# Nanobody design against a Phycisphaerae polymer-forming cytoskeletal protein

The target is a polymer-forming cytoskeletal protein, or possibly one domain of it, from a Phycisphaerae bacterium. The site spans several strands and their neighboring loops, mixing aromatic, aliphatic and charged side chains.

Target sequence: MTIVCLYCNKPQEVSRRAVQLTCKHCYKSLKVEDILIKQYEARRSIETCGMVVVEKRGHVVADRILCGGLIVRGKVKGAVTSRGSVLVGPEADLIGDVTAPALAVGAGAVLNGNYQIVPTQPE

Starting nanobody (VHH): QVQLVESGGGLVQAGGSLRLSCAASGSTSGIYSVGWYRQAPGKQRELVAVIFYDGITYYADSVEGRSTISSDNAKNTVYLQLSSLKPEDTAVYYCNAIKDSPDRPGGFDMYWGQGTQVTVSS

Structure prediction before any mutation:
């Protein structure tokens, strides 16, 4: 499977069974597993090249969320940097700044922050 | 700045109850949530319960049905009532507050108390 490094933004092939690895370009440690948030969690950061999914009853508060993609069905408070699309479901909350290539918002969602949505066009 | 002081810990027999208190002082306007965490020797800190500014509460599975979190806004104090205590509940219990920061959307400051020891004997 192909992932995009959270720090250098370069793609690389990894095993489908990988949980964690070192980026072959910038040598930083990367998580590649999907993270499922089913409950309240308060952290300084969440970092994965995989998907972060916040379920309807999930509620995350984090300074930084660096991810390969984000799906919000519950509540997110914090700054998001995503290498893939950010999907905010119906009646979900996303409070904080977002940097991503795409942002989709369902009916009744609550958003508050600054959005930098720049389609991925790497050289 | 917010200062948090926990109290109410101690030694209790299995099956007993305790009420922990977290008193907040300083600049307490804008508190988003107050939560209780615990850390047993050799284990990672884990969430126990949290109460949000709107009164909604959340409990970890390990204590659901055996705990109640509540607030007394007049005293700036959050309580955690623990019942049916088990030896595995032995830990240092920490109070945590999330306070909204006006600097940016979604910004917050996080505050921790010093902890109170709960010891449950068989």
């Amino acid at each position: 499977m192909t992932i995009v490094c959270l720090y250098c933004n370069k793609p690389q092939e990894v095993s489908r069974r990988a949980v964690q690895l070192t980026c072959k370009h910038c040598y930083k440690s990367l998580k590649v597993e999907d993270i499922l948030i089913k409950q309240y969690e308060a952290r300084r950061s969440i970092e994965t090249c995989g998907m972060v999914v916040v379920e309807k009853r999930g509620h995350v508060v984090a300074d930084r969320i660096l991810c390969g993609g984000l799906i919000v069905r519950g509540k997110v408070k914090g700054a998001v940097t995503s290498r893939g699309s950010v999907l905010v479901g119906p009646e979900a909350d996303l409070i904080g700044d977002v940097t991503a290539p795409a942002l989709a918002v369902g009916a009744g969602a609550v958003l508050n922050g600054n959005y930098q949505i720049v389609p991925t066009q790497p050289e | 700045q917010v200062q948090l002081v926990e109290s109410g810990g101690g030694l209790v027999q299995a099956g007993g109850s305790l009420r922990l208190s977290c008193a907040a002082s300083g600049s307490t306007s804008g508190i988003y949530s107050v939560g209780w965490y615990r850390q047993a020797p050799g284990k990672q800190r884990e969430l126990v319960a949290v109460i949000f500014y709107d009164g909604i509460t959340y409990y970890a599975d390990s204590v659901e049905g055996r705990s109640t979190i509540s607030s007394d806004n007049a005293k700036n104090t959050v309580y955690l009532q623990l019942s049916s205590l088990k030896p595995e509940d032995t830990a240092v219990y920490y109070c945590n507050a999330i306070k909204d920061s006006p600097d940016r959307p979604g910004g917050f400051d996080m505050y921790w108390g010093q902890g109170t020891q709960v010891t449950v004997s068989s």

Numbering is sequential along each chain, without an antibody scheme. All structures and effects here are computed, not measured. Each candidate is made from, and compared with, the baseline, the best design so far. Mutations are always in the nanobody.

## The Tyr40 face and the CDR3 loop

The first candidate, Tyr32Ser + Val50Thr + Tyr58Phe, has much lower predicted affinity. In the baseline, CDR1 Tyr32 hydrogen-bonds to target His59 and lies against Lys77. In CDR2, Val50 rests on target Tyr40 and Tyr58 hydrogen-bonds to Gln39. The candidate removes a ring and both tyrosine hydroxyls and makes position 50 polar, but it has no reliable pose and the effects cannot be separated.

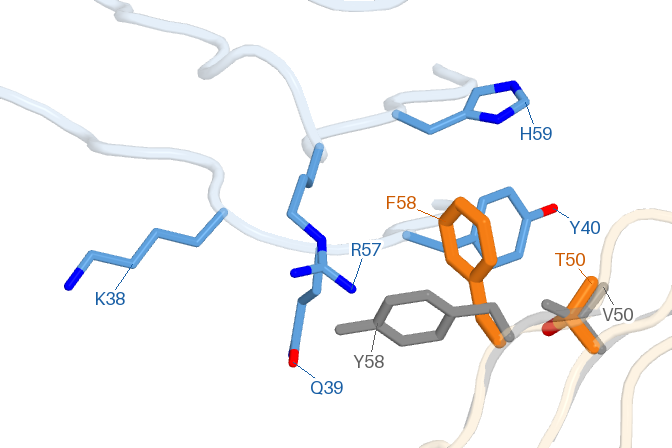
Tyr58Phe and Val50Thr overlaid on the baseline pose near target Gln39, Tyr40 and His59, with old side chains gray, new ones orange and target residues blue. Dashes in these pictures mark polar contacts in a single prediction; the discussion ignores those that don't recur across predictions.

With Gly106Asn, computed binding goes down. This CDR3 glycine only grazes target Lys77, Gly78, Ile95 and Gly96. The mutant's placement is uncertain, but a side chain may crowd this spot or restrict the loop's backbone.

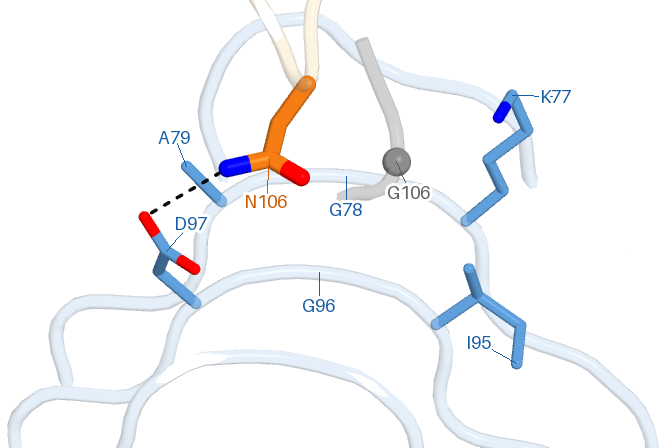
Gly106Asn beside target Lys77, Gly78, Ile95 and Gly96.

Val50Met + Pro105Arg + Gly106Gln is predicted to destabilize the complex strongly. Longer side chains replace the valine on target Tyr40, the CDR3 proline on target Gly113 and the adjacent glycine. No dependable pose shows which matters most.

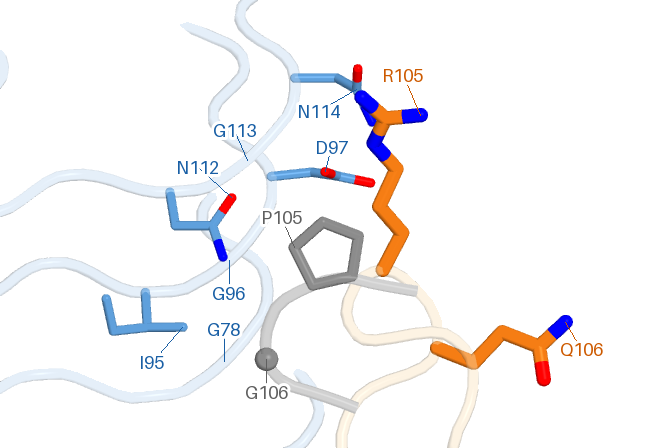
Pro105Arg and Gly106Gln overlaid on the baseline pose near target Ile95, Gly96 and Gly113.

Ser33Thr + Tyr58Phe + Phe108Gly is computed to be unfavorable, and its pose is unresolved. It adds a methyl to CDR1 Ser33, which hydrogen-bonds to target Tyr40, and removes the hydroxyl at 58. It also deletes the CDR3 ring covering target Val61, Ala62 and Asp63. Any of these could contribute.

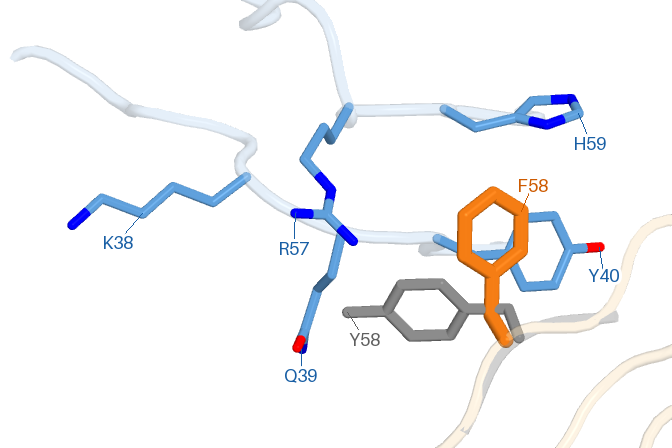
Tyr58Phe overlaid on the baseline pose near target Gln39 and Tyr40.

Phe108Met alone makes the modelled interface deteriorate sharply. Methionine is hydrophobic too, yet the nanobody no longer docks convincingly. The patch around target Val61 probably suits a flat, rigid ring better than a flexible chain.

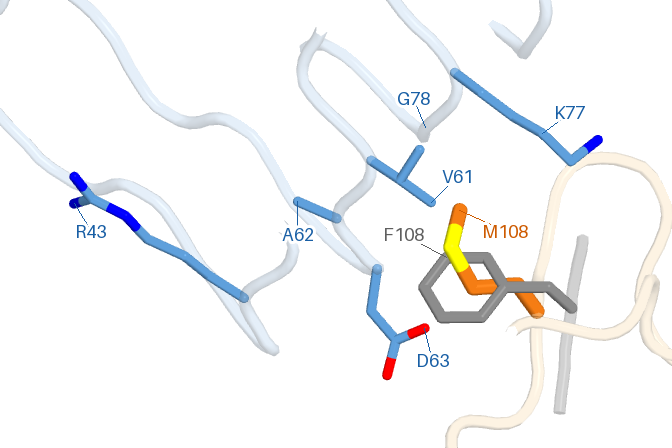
Phe108Met beside target Val61, Ala62 and Asp63.

## CDR2 and the edges of the site

For Ser33Ala + Ile56Glu + Pro105Ile, predicted affinity is higher. Ala33 gives up the hydrogen bond to target Tyr40 and only brushes it. CDR2 Ile56 has no lasting contact, whereas Glu56 forms a salt bridge with target Lys75. Ile105 adds target Asn112 to the Gly113 contact. The charge pair is a plausible contributor, though it is not tested alone. All three mutations enter the baseline.

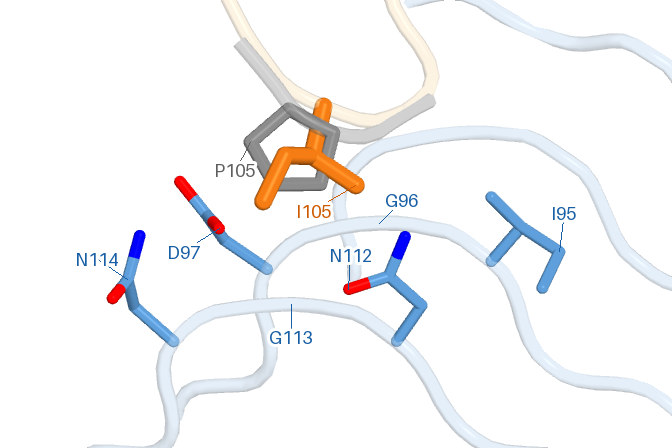
Pro105Ile beside target Asn112 and Gly113.

Computed binding goes up with Tyr58Gln. The tyrosine packs against and hydrogen-bonds to target Gln39, while glutamine hydrogen-bonds to the backbone of target Tyr40 and Arg57. Its slim, flexible amide seems better able to reach these main-chain groups. Nanobody Tyr32 also gains contact with target Val61. Gln58 is carried forward.

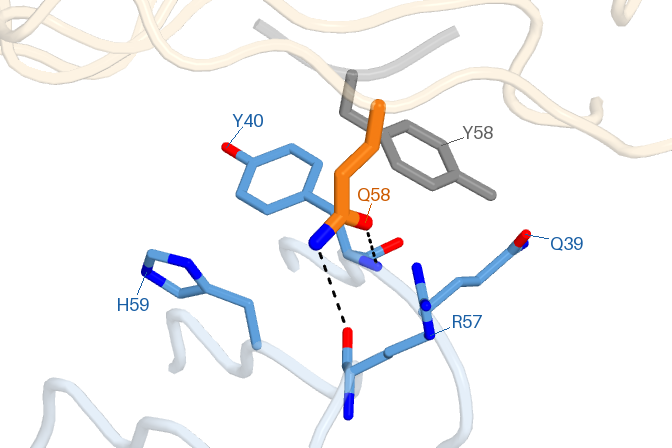
Tyr58Gln among target Gln39, Tyr40 and Arg57.

Phe52His + Ile98Val + Asp100Tyr is computed to be highly unfavorable. It puts a polar ring where CDR2 Phe52 meets target Tyr40 and His59, and shortens CDR3 Ile98 over target Ala42 and Val61. It also removes the charge that pairs Asp100 with target Lys77. With no trustworthy pose, the cause remains open.

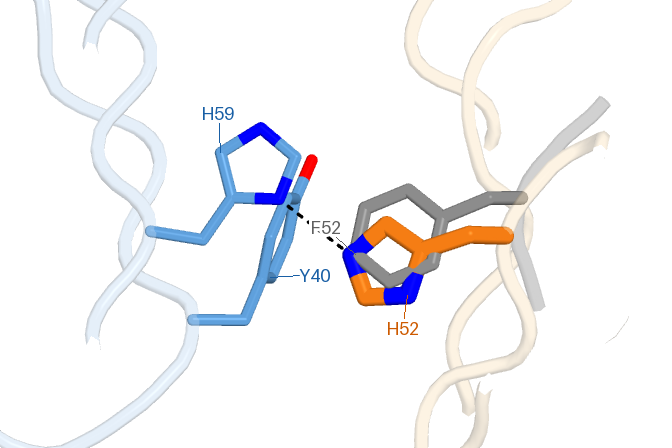
Phe52His beside target Tyr40 and His59.

Gly106Glu lowers predicted affinity steeply. The glutamate adds packing on target Lys77, Gly78, Ala79 and Gly96, and nanobody Ile105 gains a backbone hydrogen bond to Lys77. However, the new carboxylate sits near target Asp97. Repulsion may add to the cost, but neutral asparagine also lowers computed binding, suggesting a more general need for glycine.

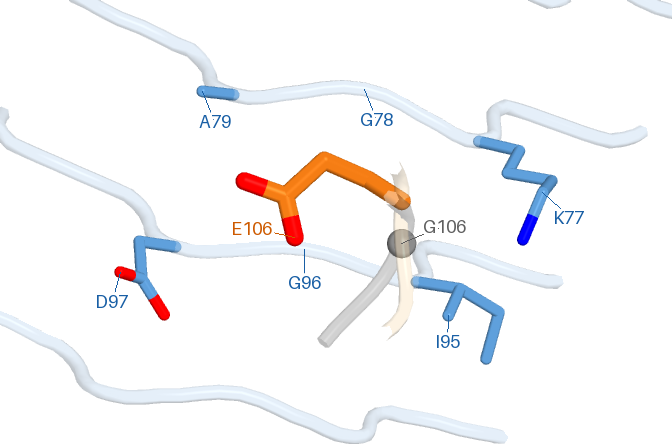
Gly106Glu beside target Lys77, Gly78, Ala79, Gly96 and Asp97.

The modelled interface improves with Phe52Val. Valine keeps the contact with target His59 and gives up Tyr40, on which nanobody Ala33 now packs. Nanobody Asp54 gains a salt bridge to target Lys75, and Glu56 a hydrogen bond to His59. The smaller side chain apparently lets its neighbors settle closer. Val52 joins the baseline.

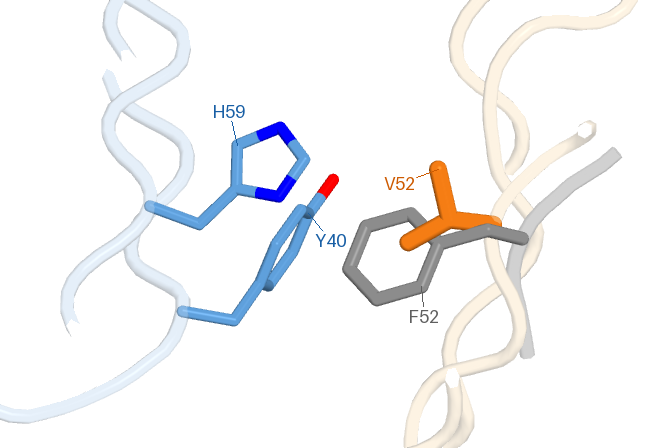
Phe52Val beside target Tyr40 and His59.

Gln58Tyr + Ile98Val + Ile105Pro is predicted to destabilize the complex. Tyr58 trades the backbone hydrogen bonds to target Tyr40 and Arg57 for one to His59, and nanobody Glu56 loses its own bond to that histidine. Val98 touches the target as lightly as isoleucine does. Pro105 makes no steady contact, and nanobody Phe108 leaves target Lys77. The result fits the earlier preference for Gln58 without isolating it.

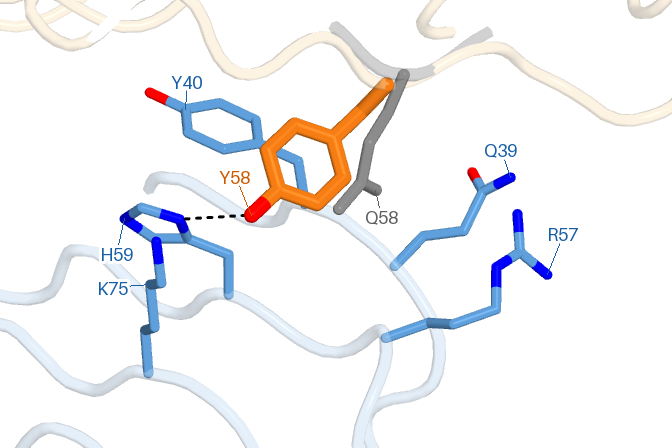
Gln58Tyr among target Gln39, Tyr40, Arg57 and His59.

## CDR3 between Lys77 and Gly113

With Gly106Tyr, computed binding goes down by a wide margin. The ring lies on target Gly96 and Asp97, but nanobody Ile105 loses Asn112 and Gly113, and Phe108 loses Lys77. The bulk seems to shift the loop. New contacts from Ile98 to target Ala42 and from the Phe108 backbone to Asp63 do not compensate.

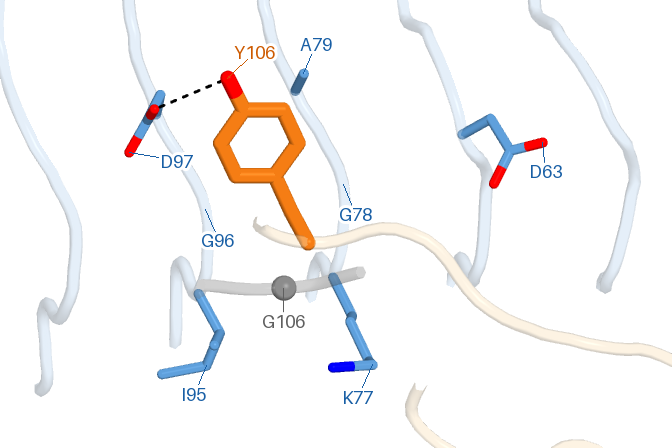
Gly106Tyr near target Lys77, Gly96 and Asp97.

Predicted affinity is far lower for Asp100Tyr. The salt bridge with target Lys77 gives way to a glancing contact, and nanobody Phe108 also loses that lysine. A large ring appears to be a poor replacement for a short polar partner.

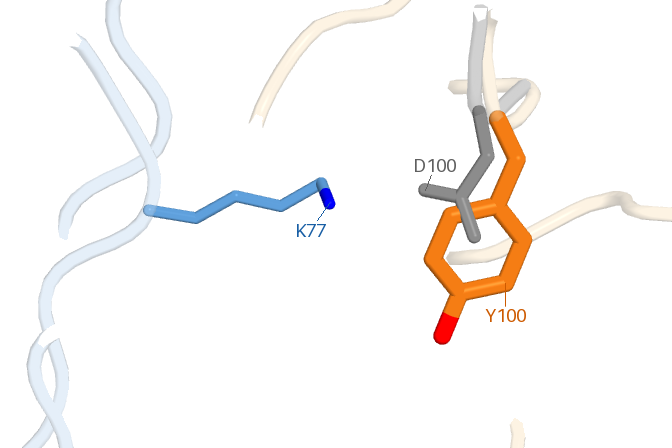
Asp100Tyr beside target Lys77.

Ile105Pro leaves computed binding about the same. Proline keeps target Gly113 but not Asn112. Nanobody Arg104 loses its salt bridge with target Asp63, while Ile98 gains packing on Val61. This suggests that position 105 does not drive the earlier results in which it switches between these residues. The baseline keeps isoleucine.

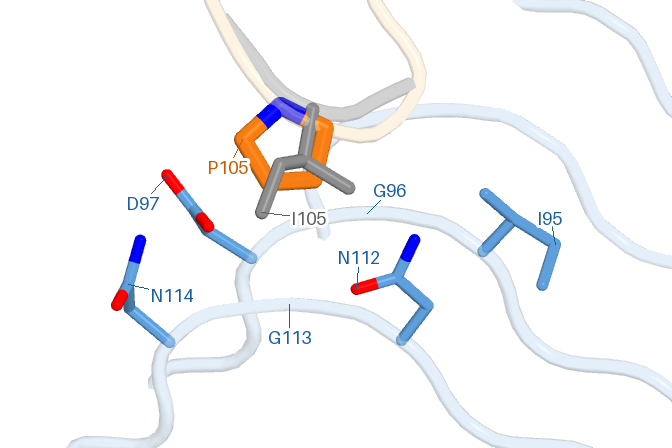
Ile105Pro beside target Asn112 and Gly113.

The modelled interface is essentially as good with Asp100Asn. A hydrogen bond to target Lys77 replaces the salt bridge, so size and polar contact seem to matter more here than charge. Asp100 stays.

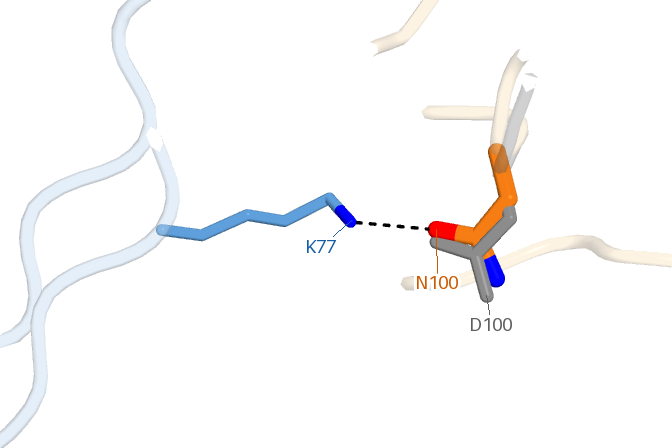
Asp100Asn beside target Lys77.

## The complete interface

The best design carries Ser33Ala + Phe52Val + Ile56Glu + Tyr58Gln + Pro105Ile. Its predicted affinity is much higher than the starting nanobody's, and its interface is modelled with confidence.

Final sequence: QVQLVESGGGLVQAGGSLRLSCAASGSTSGIYAVGWYRQAPGKQRELVAVIVYDGETQYADSVEGRSTISSDNAKNTVYLQLSSLKPEDTAVYYCNAIKDSPDRIGGFDMYWGQGTQVTVSS

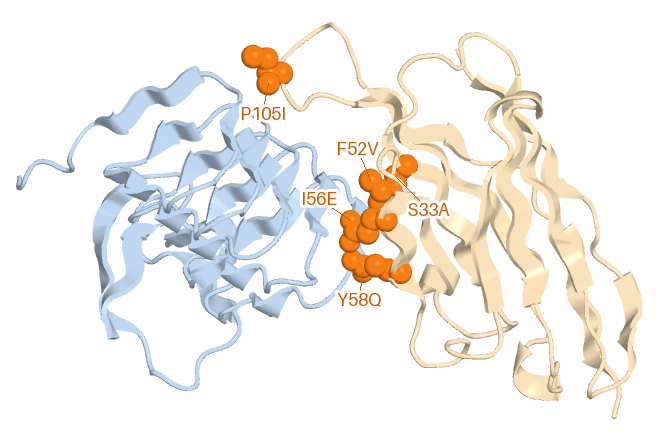
The final complex, with the target pale blue, the nanobody pale orange and the side chains that differ from the start as orange spheres.

On the target's Tyr40 and His59 face, the predictions favor compact hydrophobic packing from nanobody Ala33, Leu47, Val50 and Val52, with Tyr32 reaching His59, Val61 and Lys77. Glutamine at 58 bonds to the exposed target backbone and is preferred to tyrosine. Acidic residues at 54 and 56 pair with target Lys75.

In CDR3, they favor a short polar side chain at 100, aspartate or asparagine, for target Lys77, and phenylalanine at 108 over target Val61 to Asp63. Position 105 accepts isoleucine or proline, while 106 is best left as glycine. The changes to avoid are a bulky ring at 100, loss of the ring at 108 and a side chain at 106, even one that adds contacts.